The target is the Phi PVL-like protein.

Target sequence: MYSKESIVNMIGTHKMKCNVLADVIPEYDSNSIAQYGIQATLPKPQGENSSKVEDVVVRLERANKRYAQMLKEVEFINQSQQKLGHVDFCFLELLKKGYNRDAIIKKMPNSKLNRNNFLARRDELAEKIYLLQ

Starting minibinder: MSEREKKIKEFLEKFKKASSEERAKILQGILDKVKEIKEKGDKGDIPTSEEAKRKLNFYGLILVEINELTPEHKELFDKISEVSDEN

The two are predicted to dock like this:
């Protein structure tokens, strides 16, 4: 179970982790990992009773426990995103892509985001994700 | 590339090539679809099904991507956002 502070960090490092994972898992590209996670991009060779993500995690744990943890964190954010309302879904999508505050405000003019409330709204998003656990 | 990302890129290519009048028709079509989703999910309700939620998420991402491309249709953008956010 991740803390709210960990979730804030996981949102901010999501793009970096996807880039790292794309370099160590040759079947994936960073954009697909960032958008849909590994389940949407995995080729089909896994056994009937195992998930695609679990199989990749096991391979990474054999190679490097840090990469396995990065994958778990990326998948947690992606799966949590699917449970959000549509405004929060879009807000998280832009955060995952690494857009800065001013860019996100311009892209979502009707979200009531502004320079003064941006960090609070990001923290509220992390709280919502925390409560989905 | 994900299915959603492919659809968004295809939409963006068509939208960028569209005339101002064609863009207005596209935005009106989105507004009509969002209204339909809201009416089926009861008045003021957020999506009542997984498919409705997925469609609203898709339209939200579309608006995020085209917001800066067509400032002359701000009124339609505002209407779509308002209907999407209705309780």
């Amino acid at each position: 179970m991740y803390s709210k502070e960990s979730i804030v960090n996981m949102i901010g490092t999501h793009k970096m982790k996807c880039n790292v994972l794309a370099d160590v898992i040759p079947e994936y590209d960073s954009n697909s990992i960032a958008q849909y996670g590994i389940q949407a991009t995995l080729p089909k060779p896994q056994g009937e009773n195992s998930s695609k993500v679990e199989d990749v995690v096991v391979r990474l744990e054999r190679a490097n426990k840090r990469y396995a943890q990065m994958l778990k964190e990326v998948e947690f954010i992606n799966q949590s995103q699917q449970k959000l309302g549509h405004v929060d879904f879009c807000f998280l999508e832009l955060l995952k892509k690494g857009y800065n505050r001013d860019a996100i405000i311009k892209k979502m003019p009707n979200s009531k985001l502004n320079r003064n409330n941006f960090l609070a709204r990001r923290d509220e998003l992390a709280e919502k994700i925390y409560l989905l656990q | 590339m994900s299915e959603r990302e492919k659809k968004i890129k295809e939409f963006l290519e068509k939208f960028k090539k569209a005339s101002s009048e064609e863009r207005a028709k596209i935005l009106q079509g989105i507004l009509d679809k969002v209204k339909e989703i809201k009416e089926k999910g009861d008045k003021g309700d957020i999506p009542t099904s997984e498919e409705a939620k997925r469609k609203l998420n898709f339209y939200g991402l579309i608006l995020v991507e085209i917001n800066e491309l067509t400032p002359e249709h701000k009124e339609l953008f505002d209407k779509i956002s308002e209907v999407s956010d209705e309780n």

All structures and binding changes here are computed predictions, and none has been confirmed by measurement.

The first round makes the replacement N57I in the starting binder, our initial working design, and the prediction looks like a large step backward. Asn57, on the binder's third helix, rests against His86 and Phe89 of the target. With isoleucine there, the binder cannot be placed reliably, so there are no new contacts to read. A nonpolar side chain that branches close to the backbone may fit poorly where the polar amide sat.

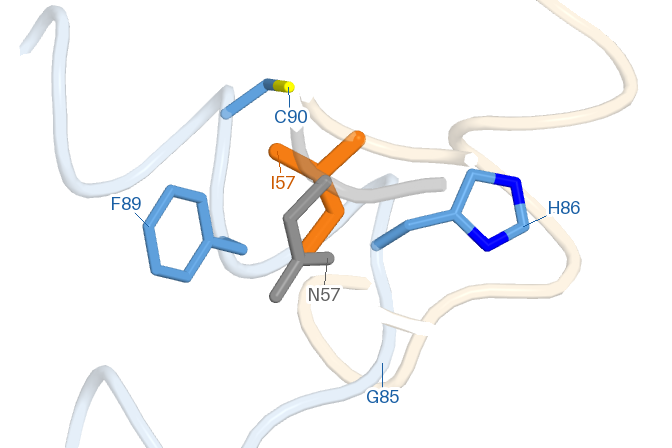
N57I laid onto the earlier design's pose near target His86 and Phe89, with the old side chain in gray, the new one in orange and target residues in blue. The close-ups each come from a single predicted structure, whose polar contacts are dashed; the text follows the consensus of the predictions, so the two can differ.

With L61V, binding is expected to decrease relative to the working design. Leu61, one turn along helix 3, lies against target Phe89, Cys90 and Glu93. The variant has no dependable pose, but valine is a carbon shorter and probably cannot reach across this patch. Keeping a side chain hydrophobic does not guarantee keeping its fit.

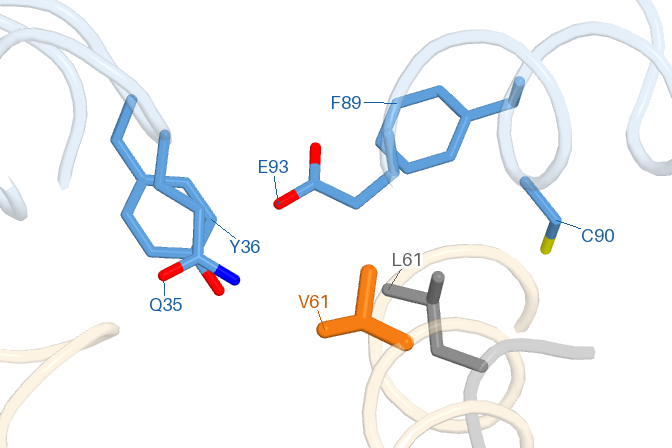
L61V, with target Phe89, Cys90 and Glu93 among the residues shown.

The E3W/D85K variant, set against the working design, is predicted to be a weaker binder. Glu3 on helix 1 has no lasting contact with the target, whereas Asp85 on helix 4 hydrogen-bonds to target His86. Lysine reverses the charge and cannot accept a hydrogen bond, which makes it a natural suspect. However, the variant's placement is uncertain, and this round cannot separate the two replacements.

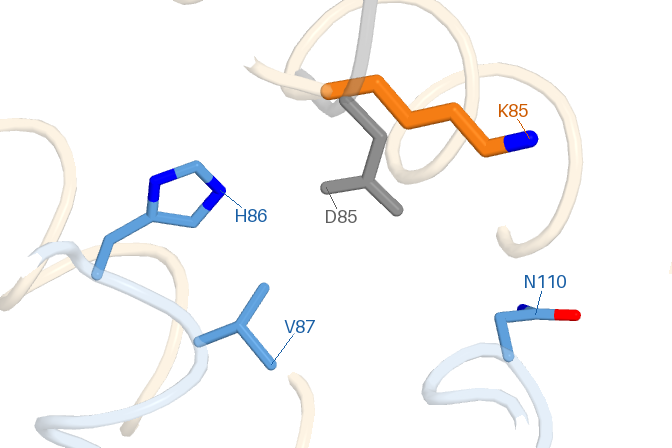
D85K beside target His86, Val87 and Asn110.

Computed affinity following V64W turns out much lower. Valine at this helix 3 position nestles against target Leu94 and Lys107, and no trustworthy complex emerges with tryptophan. The likely reading is that the space suits a small hydrophobic group and cannot hold an indole ring.

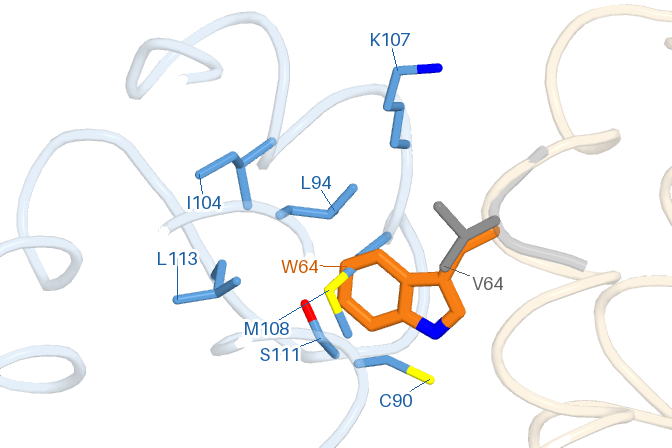
V64W laid onto the earlier design's pose, amid target Cys90, Leu94, Lys107 and Met108.

K53N in the binder is likely on par with the working design. Lys53 on helix 3 hydrogen-bonds to the backbone of target Lys83 and Leu84. The shorter asparagine makes no consistent contact, and the salt bridge from binder Glu65 to target Lys97 also disappears. These polar links may be worth little because water can satisfy the same groups. With nothing gained, Lys53 stays.

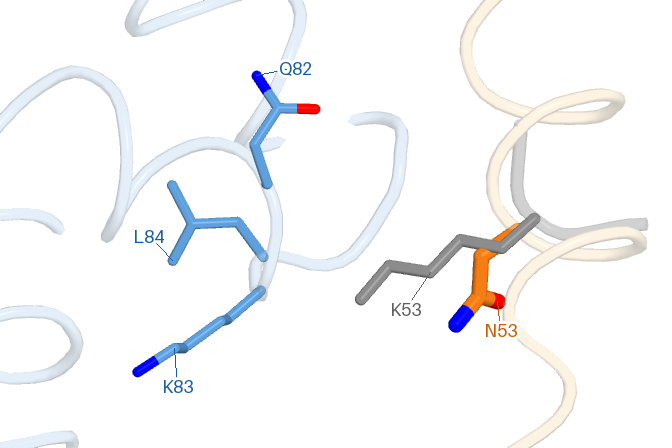
K53N beside target Gln82, Lys83 and Leu84.

The D85L mutant looks like a step backward in the prediction. Leucine cannot make the hydrogen bond that Asp85 offers target His86, and the binder's position becomes uncertain. Both variants that remove this aspartate have fared worse, and here it is the only change, suggesting that the carboxylate matters.

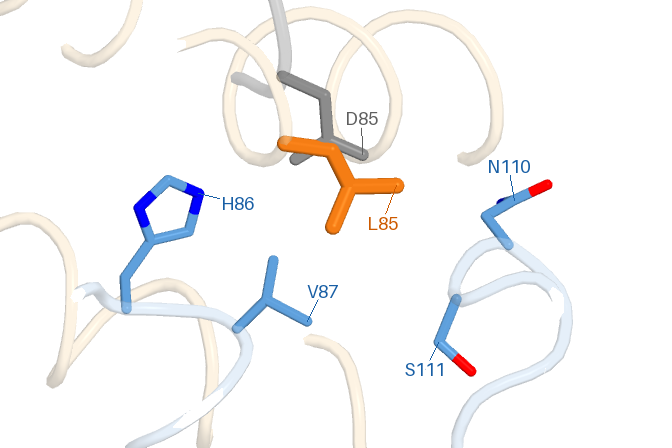
D85L near target His86, Val87, Asn110 and Ser111.

Once E5Q/E68D is introduced, binding is expected to decrease. Glu5 on helix 1 only grazes target Asn31, Gln35 and Tyr36, while Glu68 on helix 3 lies along target Lys106 and forms a salt bridge with it. Aspartate keeps the charge but shortens the reach, which could weaken that pairing. Without a reliable pose or separate variants, neither replacement can take the blame.

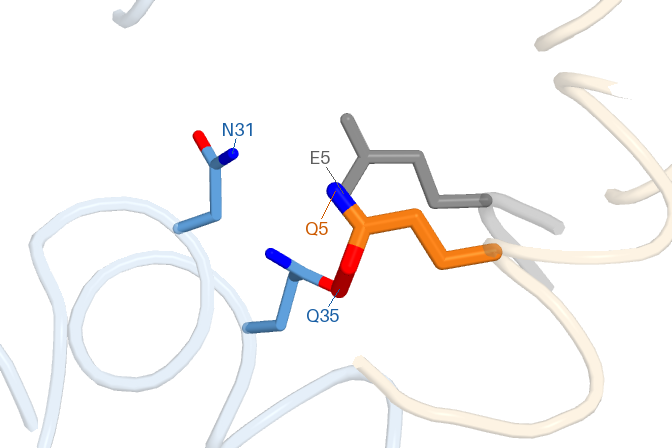
E5Q beside target Asn31 and Gln35.

The N57H variant, set against the working design, is predicted to be a far stronger binder. Histidine keeps the contacts that asparagine makes with target His86 and Phe89, reaches target Gln82 as well, and hydrogen-bonds to the backbone of target Leu84. Elsewhere, binder Val64 picks up target Cys90, while binder Leu56 leaves target His86 and binder Glu65 loses its salt bridge to target Lys97.

The contrast with isoleucine is instructive. Histidine supplies a flat ring for packing together with nitrogens for hydrogen bonding, and this site appears to reward the combination. N57H enters the working design.

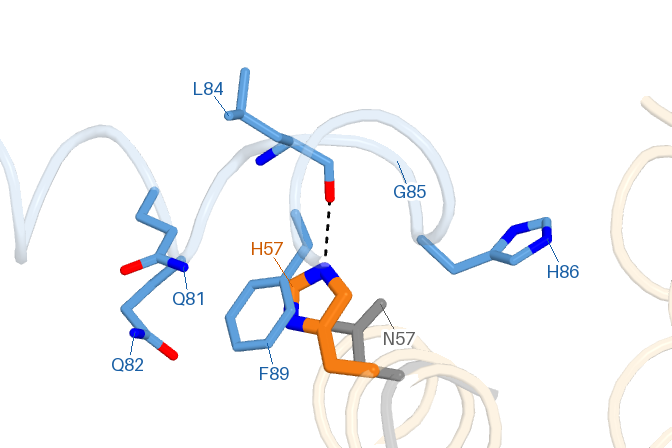
N57H among target Gln82, Leu84, His86 and Phe89.

Modelled affinity following P47E turns out higher. Position 47 lies in a binder loop, where neither proline nor glutamate holds a contact with the target, so the contacts do not explain the gain. A more flexible loop or a longer-range effect of the negative charge is possible. P47E is carried forward alongside N57H.

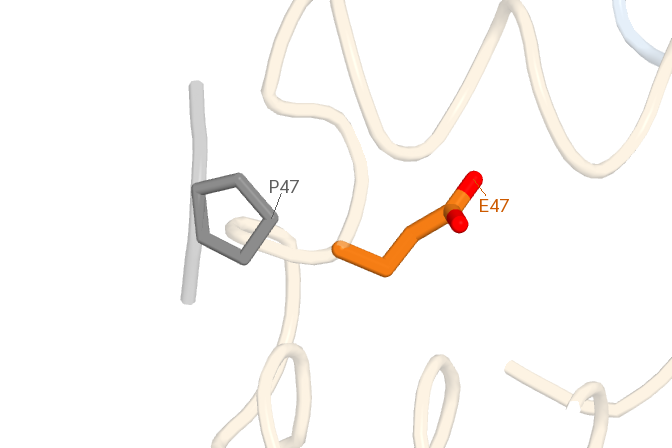
P47E with the old binder laid onto the new pose and no target residue close enough to draw.

F77Y/S84M likely gives a better binder than the working design. Both positions are on helix 4. Phe77 just brushes target Asn110, and tyrosine brushes target Pro109 too. Position 84 meets target His86 before and after, though methionine offers the ring more nonpolar surface than serine does. Meanwhile, binder Ser2 loses a hydrogen bond to target Gln35 and its contact with target Tyr36. Either replacement could account for the gain, and they join the working design as a pair.

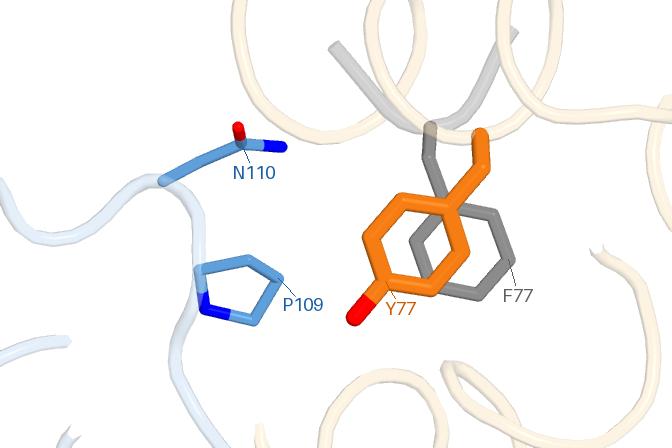
F77Y beside target Pro109 and Asn110.

As modelled, the F58I mutant looks like a large step backward. Neither side chain at this helix 3 position keeps in contact with the target, yet the binder shifts and its Lys53 no longer rests on target Lys83. The effect is presumably indirect: isoleucine, branched at its beta carbon, may disturb the packing that holds this helix in place.

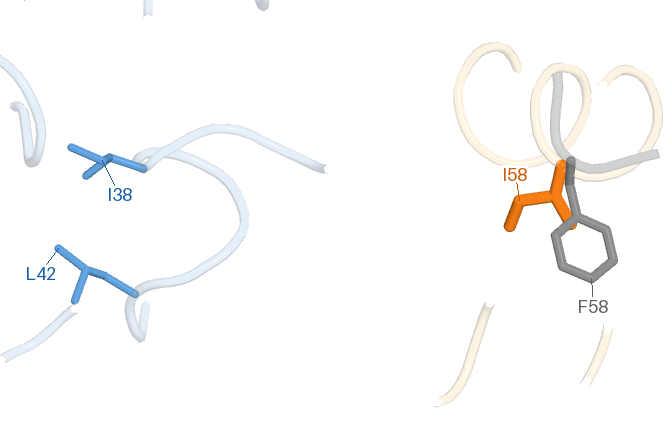
F58I with target Ile38 and Leu42.

With K55G, binding is expected to fall sharply. Lys55, also on helix 3, has no stable target partner, and neither does glycine. Again the binder moves and its Lys53 comes away from target Lys83. Glycine tends to destabilize helices, so a plausible cause is a loosening of the helix that carries much of the interface.

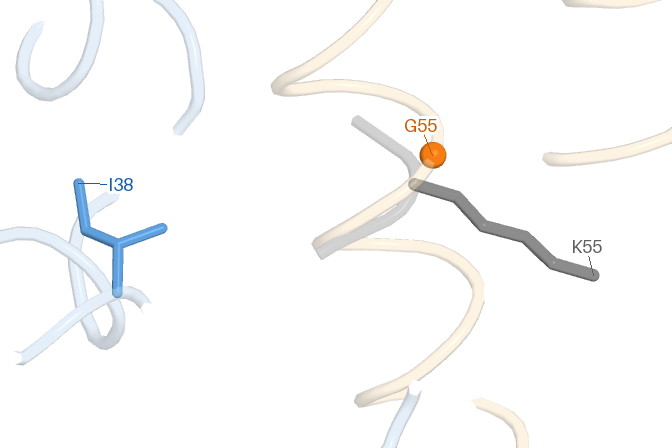
K55G with target Ile38.

The M1I/E3A variant is predicted to bind about as well as the working design. The binder's first residue stays free of the target in both forms. Glu3 by now leans on target Pro43, and alanine gives that up, while binder Arg4 gains a contact with target Tyr36. These changes may offset each other or may simply be minor. Neither replacement is kept.

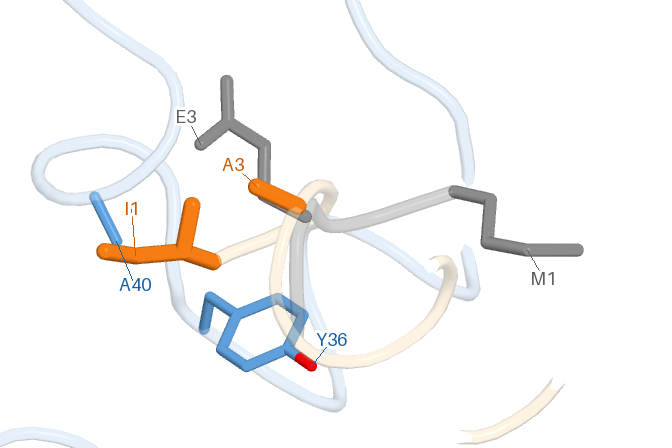
M1I/E3A near target Tyr36 and Ala40, with the old binder laid onto the new pose.

Predicted affinity following R4Q is essentially unchanged. Arg4 on helix 1 looks important, with a hydrogen bond to target Gln35, packing against target Phe89 and a salt bridge to target Glu93. Glutamine retains only a light touch on that phenylalanine. The contacts alone would suggest a loss, but the cost of ordering and desolvating arginine may cancel what it earns. The working design keeps Arg4.

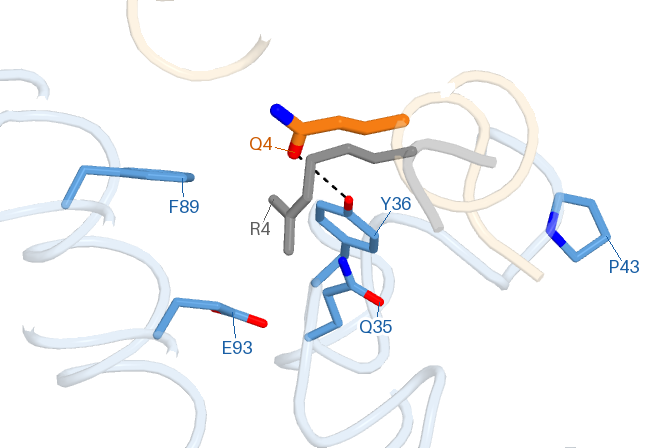
R4Q near target Gln35, Phe89 and Glu93.

M1L in the binder is likely on par with the working design. Neither methionine nor leucine at the tip of the chain engages the target steadily. The pose moves and binder Asn67 gains a hydrogen bond to the backbone of target Lys106, with no evident benefit, so the replacement is left out.

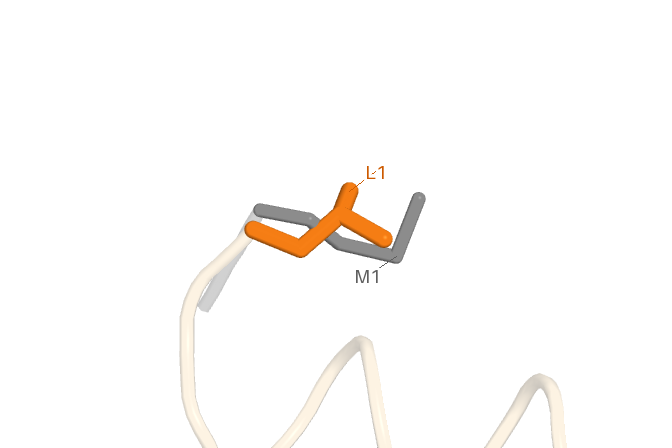
M1L, with no target residue near enough to be shown.

The H57F mutant looks like a major setback in the prediction. Phenylalanine still lies against target His86 and Phe89, but lacks histidine's contact with target Gln82 and its hydrogen bond to the backbone of target Leu84. Binder Lys53 also stops packing against target Lys83. New hydrogen bonds, between binder Asn67 and the target's Lys106 backbone and between the binder's Met84 backbone and target His86, do not compensate. A ring alone seems insufficient here, which points to histidine's polar nitrogens and perhaps its smaller size.

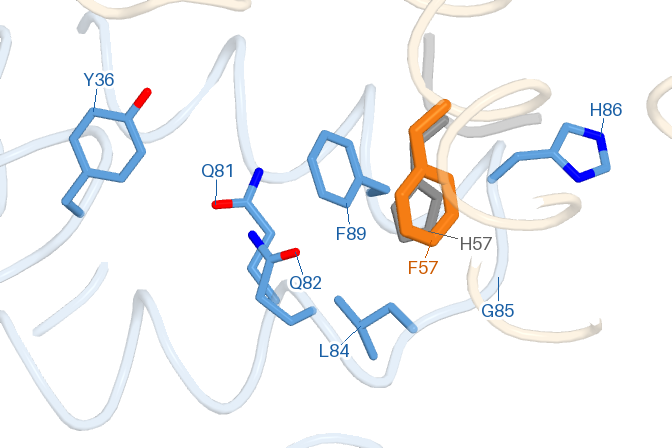
H57F among target Gln82, Leu84, His86 and Phe89.

With F58M, binding is expected to stay level with the working design. Methionine, like phenylalanine, has no persistent target contact, although binder Asn67 again gains the bond to the target's Lys106 backbone. Compared with F58I, this suggests that the position does not need an aromatic ring, and that a flexible, helix-friendly chain can serve where a beta-branched one cannot. Phe58 is retained.

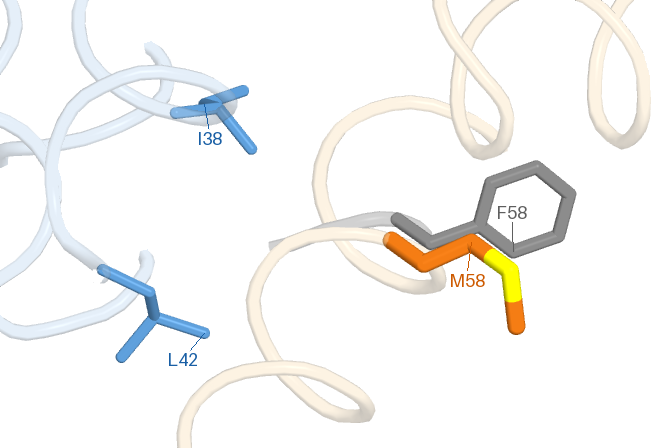
F58M with target Ile38 and Leu42.

The V64A variant, set against the working design, is predicted to be a much weaker binder. Val64 sits against target Cys90, Leu94 and Lys107, and with alanine no convincing bound arrangement is found. Removing two methyl groups probably leaves this patch underfilled. Since tryptophan also fares badly, the site appears selective for size in both directions.

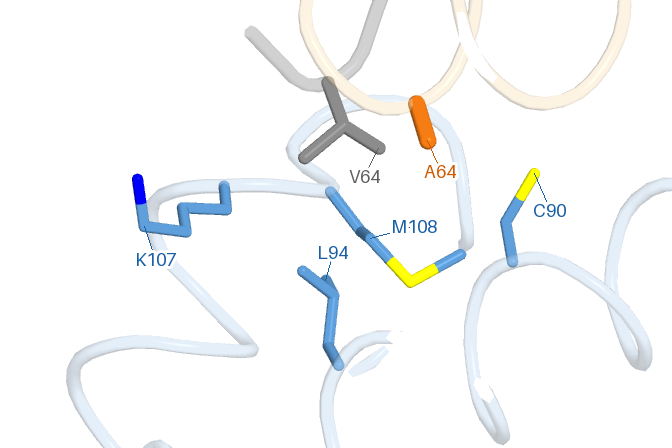
V64A among target Cys90, Leu94, Lys107 and Met108.

The best design overall carries P47E/N57H/F77Y/S84M. It is predicted to bind far better than the starting minibinder, and its interface is modelled with confidence.

Final sequence: MSEREKKIKEFLEKFKKASSEERAKILQGILDKVKEIKEKGDKGDIETSEEAKRKLHFYGLILVEINELTPEHKELYDKISEVMDEN

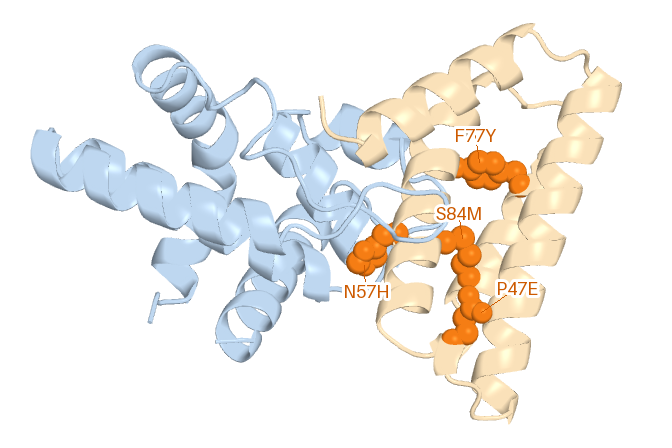
The whole final complex, with the target in pale blue, the binder in pale orange and the side chains changed by P47E/N57H/F77Y/S84M as orange spheres.

For this target, the predictions favor an interface built on binder helix 3. Position 57 does best as histidine, which lies against target Gln82, His86 and Phe89 while hydrogen-bonding to the target's Leu84 backbone. Position 61 favors leucine's reach across target Phe89, Cys90 and Glu93, and position 64 favors a valine-sized hydrophobic group against target Cys90, Leu94 and Lys107.

Around that center, the predictions favor binder Asp85 as a hydrogen-bonding partner for target His86 and, less certainly, binder Glu68 opposite target Lys106. The binder's Tyr77 and Met84 are supported only as a pair, and its Glu47 helps without a steady contact. Binder positions 1, 3, 4 and 53 each tolerate a replacement, even where contacts are lost.

The changes to avoid, by these predictions, are purely nonpolar side chains at binder positions 57 and 85, a shorter one at 61, and a much larger or smaller one at 64. Glycine at 55 and isoleucine at 58 are also strongly disfavored, which suggests that the main binding helix needs support even from residues that make no steady contact with the target.